The N-terminal methionine of the target, a glyoxalase-like domain-containing protein, began the strand at the centre of the binding site. A 76-residue minibinder paired its own strand with this one and laid its third helix alongside.

Target sequence: MLHHISIGVRDLALASEFYDAALGALGFRRVFEDDTATGYGLEEDKDLLCLKLRPDATPPGAGFHLAFAAPTRAAVDAFHAEALRVGGKDNGAPGLREDYGDHYYAAFLVDPDGHHIEAVINRPLA

Starting binder: SYNVDFSNMTMDEAYDVFSDLYNNDPEYAAEFERRIDAYLKEYGGDVEVEFGPDEERMERIFPMIFNAIKRVFAPQ

Predicted structure:
Amino acid sequence: MLHHISIGVRDLALASEFYDAALGALGFRRVFEDDTATGYGLEEDKDLLCLKLRPDATPPGAGFHLAFAAPTRAAVDAFHAEALRVGGKDNGAPGLREDYGDHYYAAFLVDPDGHHIEAVINRPLA
Amino acid sequence: SYNVDFSNMTMDEAYDVFSDLYNNDPEYAAEFERRIDAYLKEYGGDVEVEFGPDEERMERIFPMIFNAIKRVFAPQ
């Protein structure tokens, strides 16, 4: 079974500030932290993403990214706006991606260490 | 071969197919873990996936890496 995902970050404080803003917009919270790691999730003891301090972290290869579920289209918009405010890079503004289906609404970012991330909601509007 | 074309499925359909195979076919589960680990070593940089026995976590994490899953199990 899948338990959680870890990513290497070169500056834990900077990366934590970025993911607080980006994932906070989606409803994720820090669920643990120490000098070398910050864990994000929806509930205590259930971290889904762990930032691990690695001073020599390597940017990801082409074609890989992480996608986070958004509860609403407004949350996708906020994910993108908040991450840009705290040092993220734009990699695709919020909008429909009709190539992926009629209801695929997503935004794309690059984090401070070069990780490609996406927020997405893929369901009809209520 | 364990190749499955997930690209024409909704997330719910894809997860249902995946979870049925992963939970009921130990050879599929082992191959899934091997392919994801190999893909991440090649393309993921400093990204690691930990596997464990928590169905609730699996349901939440599967969408996070679905792009990788679609690539490593695509039909030829």

Each round altered the best design so far, called the baseline. All structures and shifts in binding were computed, and none was checked by measurement.

## Round 1: p.Tyr22Trp

The change p.Tyr22Trp likely made the binder neither tighter nor looser, as modelled. In the first helix, Tyr22 had rested against target Met1 and hydrogen-bonded to its backbone, whereas tryptophan only grazed it. The lost contacts carried no evident cost, and the starting design remained the baseline.

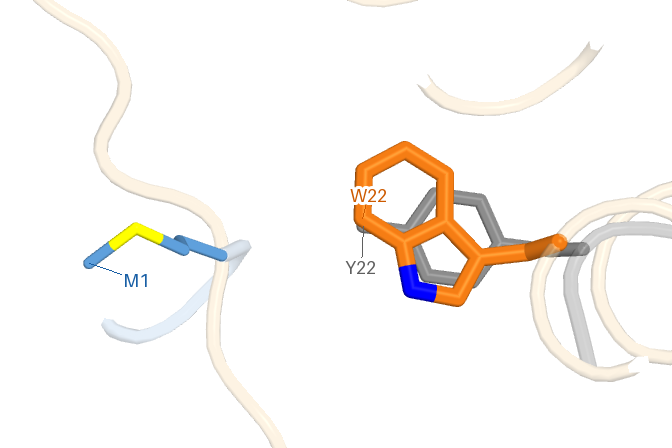
Close-up of p.Tyr22Trp, with the old side chain gray, the new one orange and target Met1 blue. Dashes in these pictures mark polar contacts in a single prediction; the discussion ignores those that don't recur across predictions.

## Round 2: p.Asn67Asp

When it came to p.Asn67Asp, predicted binding got better, and the change was kept. This third-helix residue lost its hydrogen bond to target His65 but stayed against it, while binder Phe18 gained contact with target Leu2. A carboxylate may have suited the histidine, which can carry positive charge.

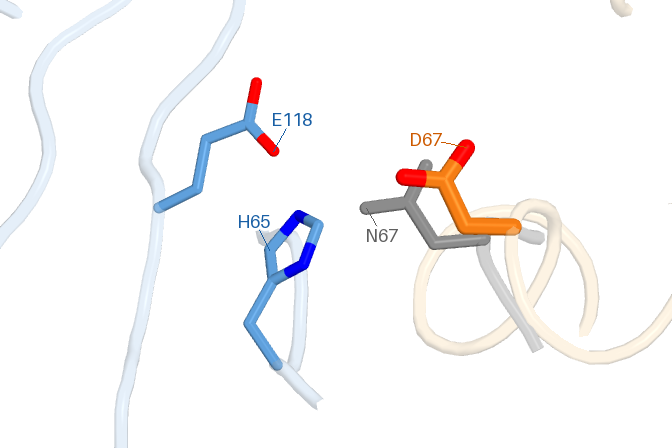
The p.Asn67Asp change with target His65 and Glu118.

## Round 3: p.Asp46Ser

When p.Asp46Ser was applied, binding was expected to weaken, so aspartate stayed. In the loop before the binder's strand, serine preserved the hydrogen bonds to target Gly8 and Thr58 but gave up the salt bridge to Arg54. The missing charge was a plausible cause.

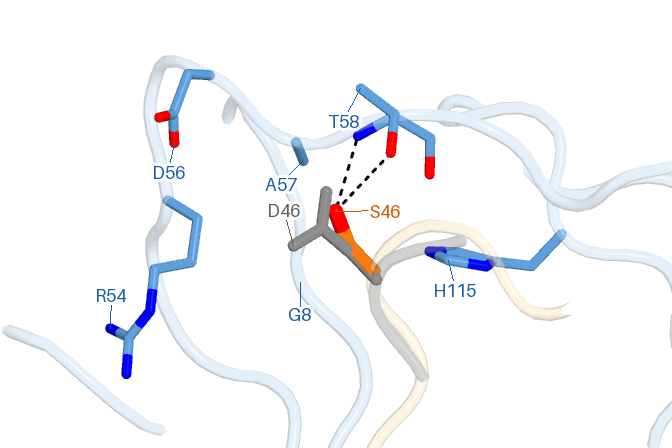
The p.Asp46Ser change with target Gly8, Arg54, Ala57 and Thr58.

## Round 4: p.Phe51Tyr

With p.Phe51Tyr on the binder, computed affinity increased, giving a new baseline. Either ring on the binder's strand lay against target Met1 and Leu2. The benefit may have been indirect, since neighbouring binder Glu50 gained a hydrogen bond to target Ser6 and a salt bridge to Lys52.

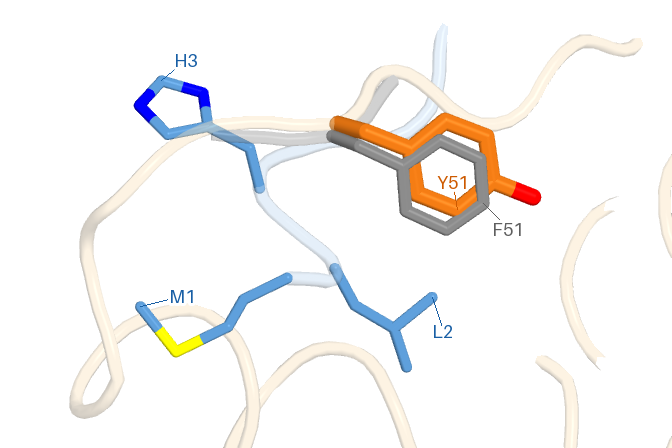
The p.Phe51Tyr change with target Met1, Leu2 and His3.

## Round 5: p.Ile61Val

Of the baseline and the p.Ile61Val variant, the better predicted binder was the variant, which was carried forward. From the third helix, isoleucine had touched target Leu2, His4, Ile5 and Leu48, while valine reached only Leu2 and Ile5. A smaller side chain perhaps seated the helix more comfortably, though the contacts alone did not explain the gain.

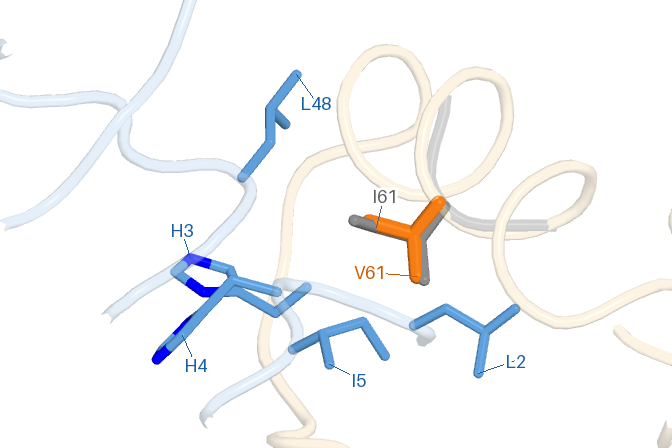
The p.Ile61Val change with target Leu2, His4, Ile5 and Leu48.

## Round 6: p.Arg60Pro

The change p.Arg60Pro was predicted to make a looser binder and was dropped. Arginine in the third helix had leaned on target Leu42 and Leu48, and proline retained only Leu48. Nearby, binder Arg57 and Met58 lost hydrogen bonds to the backbone of target His3 and Leu2, suggesting that proline disturbed the helix in this design.

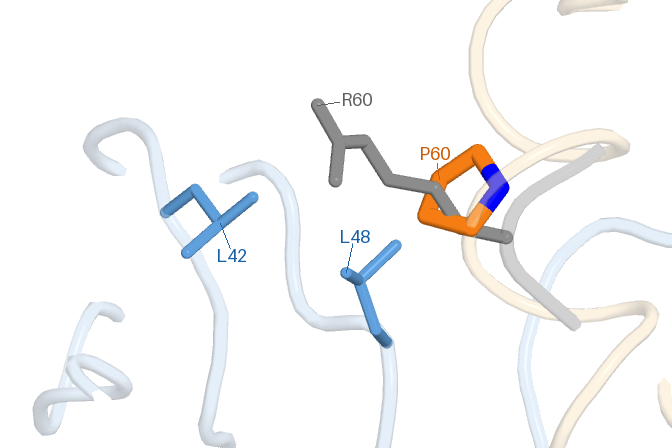
The p.Arg60Pro change with target Leu42 and Leu48.

## Round 7: p.Ile65Asn

As for p.Ile65Asn, modelled binding got far worse, and the baseline stood. Isoleucine in the third helix had packed against target Leu2. Asparagine held no lasting contact, the binder shifted, and its Phe18 also left Leu2. A polar amide probably suited this hydrophobic patch poorly.

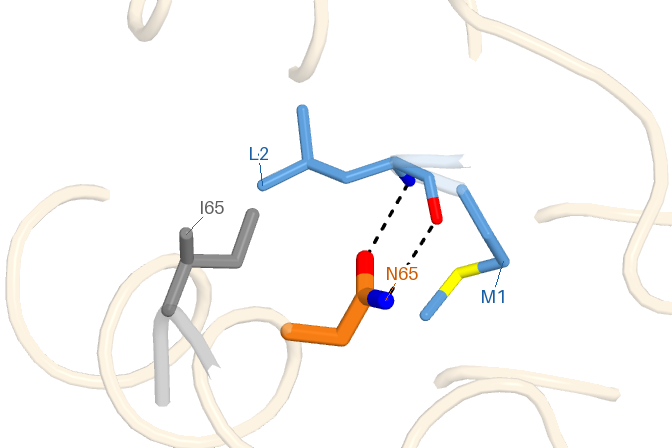
The p.Ile65Asn change with target Met1 and Leu2, the old binder overlaid on the new pose.

## Round 8: p.Asn23Leu, p.Glu56Ser and p.Pro63Phe

When p.Asn23Leu, p.Glu56Ser and p.Pro63Phe were applied together, binding was expected to strengthen, and all three entered the baseline. Leu23 in the first helix settled against target Met1, which asparagine had only brushed. Ser56 in the binder's loop removed a negative charge near target Glu43 and hydrogen-bonded to Lys46. In the third helix, where proline had scarcely reached target Ala67, Phe63 covered Ala67, Phe68, Ala69 and Val120. Each change looked chemically helpful, but none was tested alone.

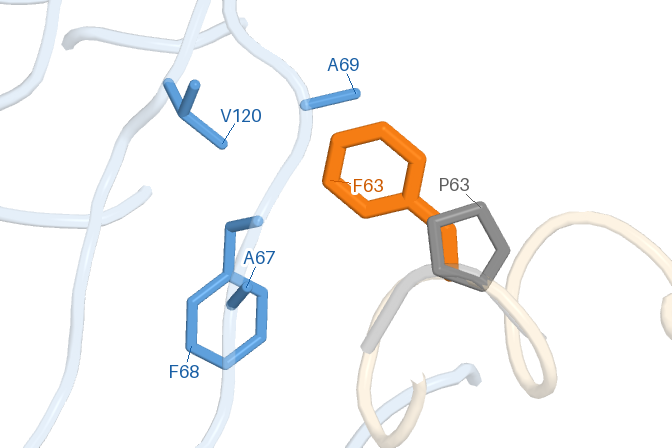
The p.Pro63Phe change with target Ala67, Phe68, Ala69 and Val120.

## Round 9: p.Asp46Gly, p.Met58Asp and p.Val61Phe

With p.Asp46Gly, p.Met58Asp and p.Val61Phe on the binder, computed affinity fell sharply, and none was kept. Gly46 lost the loop's hydrogen bonds to target Thr58. Asp58 put a charge where methionine had packed against target Met1 and Leu2, and hardly reached Leu2. Phe61 added contacts with target His3 and Leu48 but may have crowded the third helix. Their effects could not be separated.

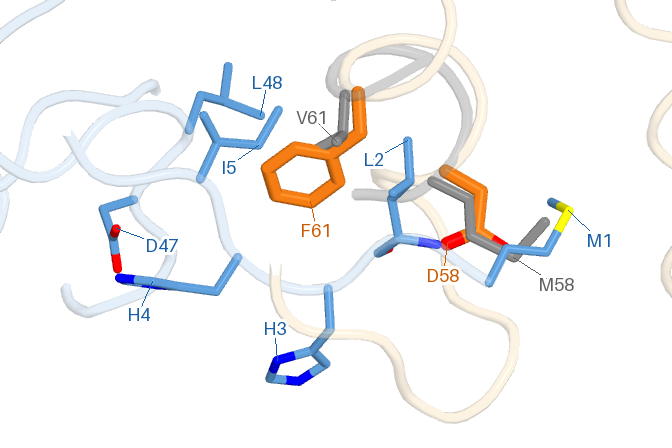
The p.Val61Phe and p.Met58Asp changes with target Met1 through Ile5, Asp47 and Leu48.

## Round 10: p.Gly52Arg

Between the baseline and the p.Gly52Arg variant, the prediction favored the baseline, which stayed. Arginine kept the strand's backbone hydrogen bond to target Met1 and added contact with His3. However, binder Tyr22, Val47 and Val49 lost their packing against target Leu2, Pro60 and Ile5, respectively, perhaps because the extra bulk displaced the strand.

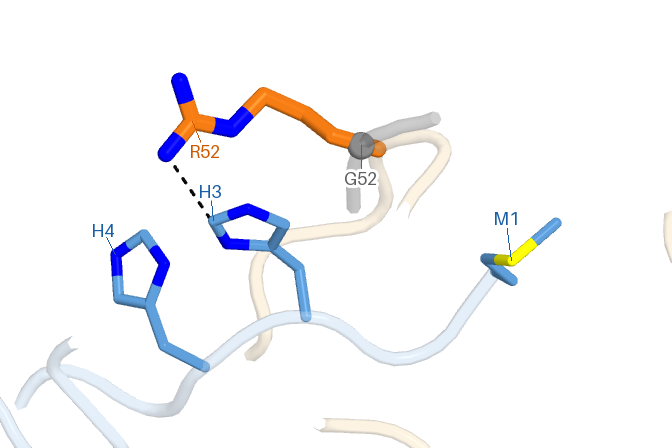
The p.Gly52Arg change with target Met1, His3 and His4.

## Round 11: p.Glu50Ile, p.Glu55Met and p.Phe62Val

Together, p.Glu50Ile, p.Glu55Met and p.Phe62Val were predicted to make a far looser binder and were discarded. Binder Glu50 had bonded to target His3, His4, Ser6 and Lys52, while binder Glu55 and Phe62 had touched target Met1 and Leu2, respectively. The variant could not be placed reliably on the target, leaving its contacts and each change's share of the loss unknown.

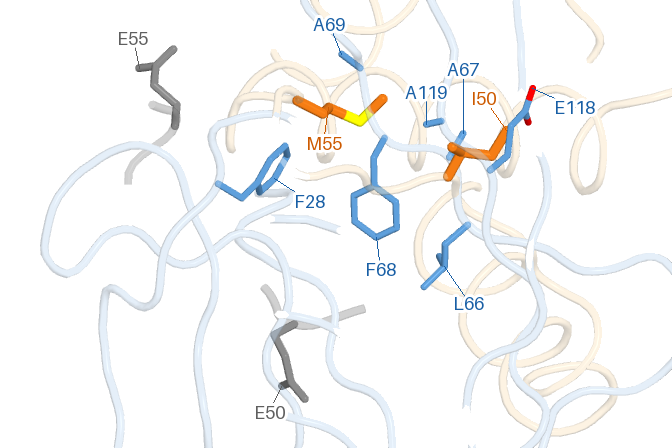
The p.Glu50Ile and p.Glu55Met changes overlaid on the earlier pose, with target Phe28, Leu66 through Ala69 and Glu118.

## Round 12: p.Val47Ile

When it came to p.Val47Ile, predicted binding got much worse, so valine stayed on the strand. Isoleucine kept valine's contacts with target Ile7, Pro60 and Phe64 and also reached Leu66 and His115. Yet binder Tyr22 came away from target Leu2, and binder Glu50 exchanged its hydrogen bond to target Ser6 for one to His4. The pocket may have been overfilled.

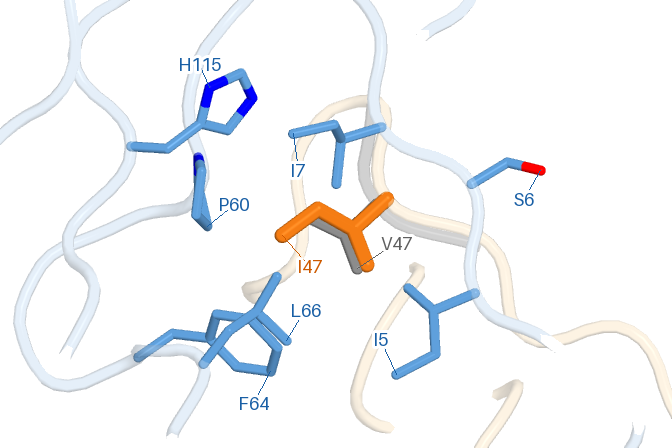
The p.Val47Ile change with target Ile7, Pro60, Phe64, Leu66 and His115.

## Round 13: p.Arg60Pro

When p.Arg60Pro was applied to the newer baseline, binding was expected to persist about unchanged, and arginine was retained. Proline again kept target Leu48 and lost Leu42, but this time no neighbouring hydrogen bonds disappeared. Its cost apparently depended on the surrounding design.

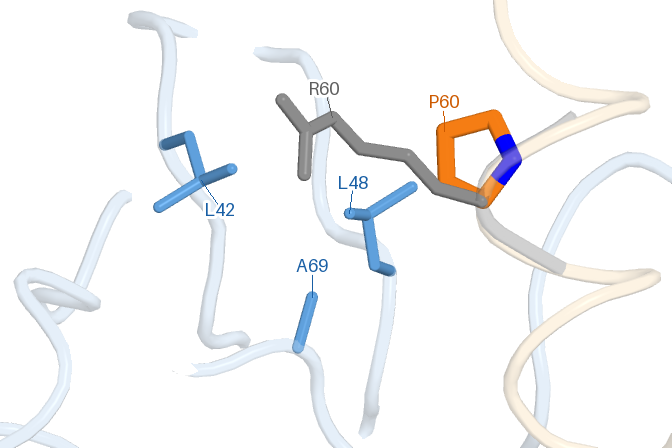
The p.Arg60Pro change with target Leu42, Leu48 and Ala69.

## Round 14: p.Glu50Arg

With p.Glu50Arg on the binder, computed affinity dropped far below the baseline, and glutamate stayed. The strand lost its backbone pairing with target His3 and His4, its hydrogen bond to Ser6 and its salt bridge to Lys52. Arginine instead lay against target Phe32 in an altered pose. Reversing the charge beside target Lys52 probably helped dislodge the strand.

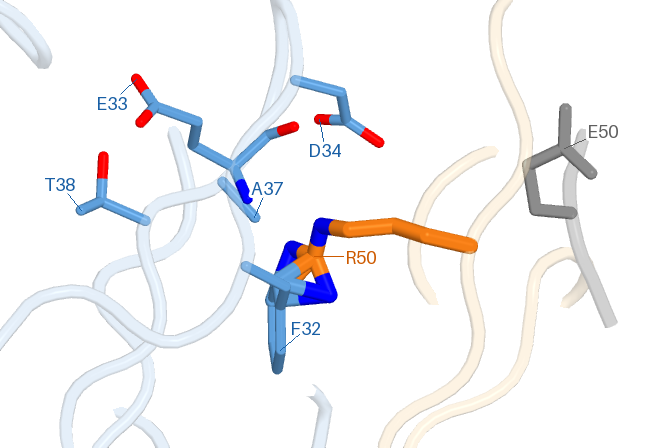
The p.Glu50Arg change with target Phe32, Glu33 and Asp34, the old binder overlaid on the new pose.

## Round 15: p.Glu59Lys

Of the baseline and the p.Glu59Lys variant, neither was predicted to bind better, so the baseline held. Neither side chain at this third-helix position steadily engaged the target, which probably explained why the charge reversal was tolerated.

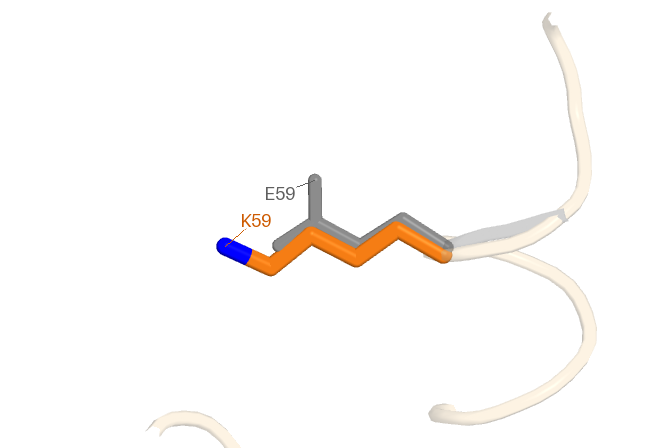
The p.Glu59Lys change, with no target residue near enough to draw.

## Round 16: p.Ile65Leu

The change p.Ile65Leu left the modelled binder neither tighter nor looser and was not adopted. Isoleucine by now only skimmed target Ile5 and Leu66, while leucine packed against Ile5. Unlike asparagine, leucine preserved the position's hydrophobic character, which seemed to matter more than its exact shape.

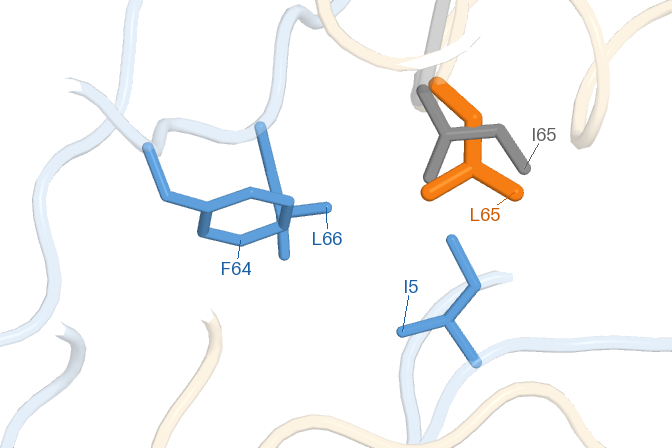
The p.Ile65Leu change with target Ile5, Phe64 and Leu66.

## The best design and what the target favored

The baseline from round 8 was the best overall and was predicted to bind far better than the start, with a confidently modelled interface. It carried p.Asn23Leu, p.Phe51Tyr, p.Glu56Ser, p.Ile61Val, p.Pro63Phe and p.Asn67Asp.

Final binder: SYNVDFSNMTMDEAYDVFSDLYLNDPEYAAEFERRIDAYLKEYGGDVEVEYGPDESRMERVFFMIFDAIKRVFAPQ

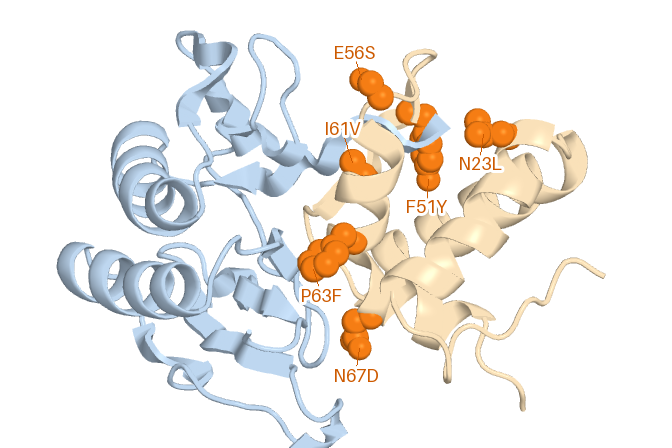
The final complex, with the target pale blue, the binder pale orange and side chains that differ from the start as orange spheres.

The predictions favored a binder strand paired along target Met1 through Ser6. On the binder, that meant a compact Val47 against target Ile7 and Phe64, an acidic Glu50 facing target Lys52, tyrosine at 51 and glycine at 52, with aspartate at 46 in the preceding loop.

In the third helix, they favored valine at 61, isoleucine or leucine at 65, and aspartate at 67 beside target His65. Binder Leu23, Ser56 and Phe63 were favored as a set, adding hydrophobic cover over target Met1 and the Phe68 patch while removing a like-charge pairing. Binder Met58 and Phe62 also covered target Leu2, but neither was changed alone.

The predictions argued against extra bulk at binder positions 47 and 52, a positive charge at 50, loss of the acid at 46 and a polar residue at 65. Proline at 60 was neutral at best. Side chains that matched the local space and charge tended to fare better than those that merely reached more of the target.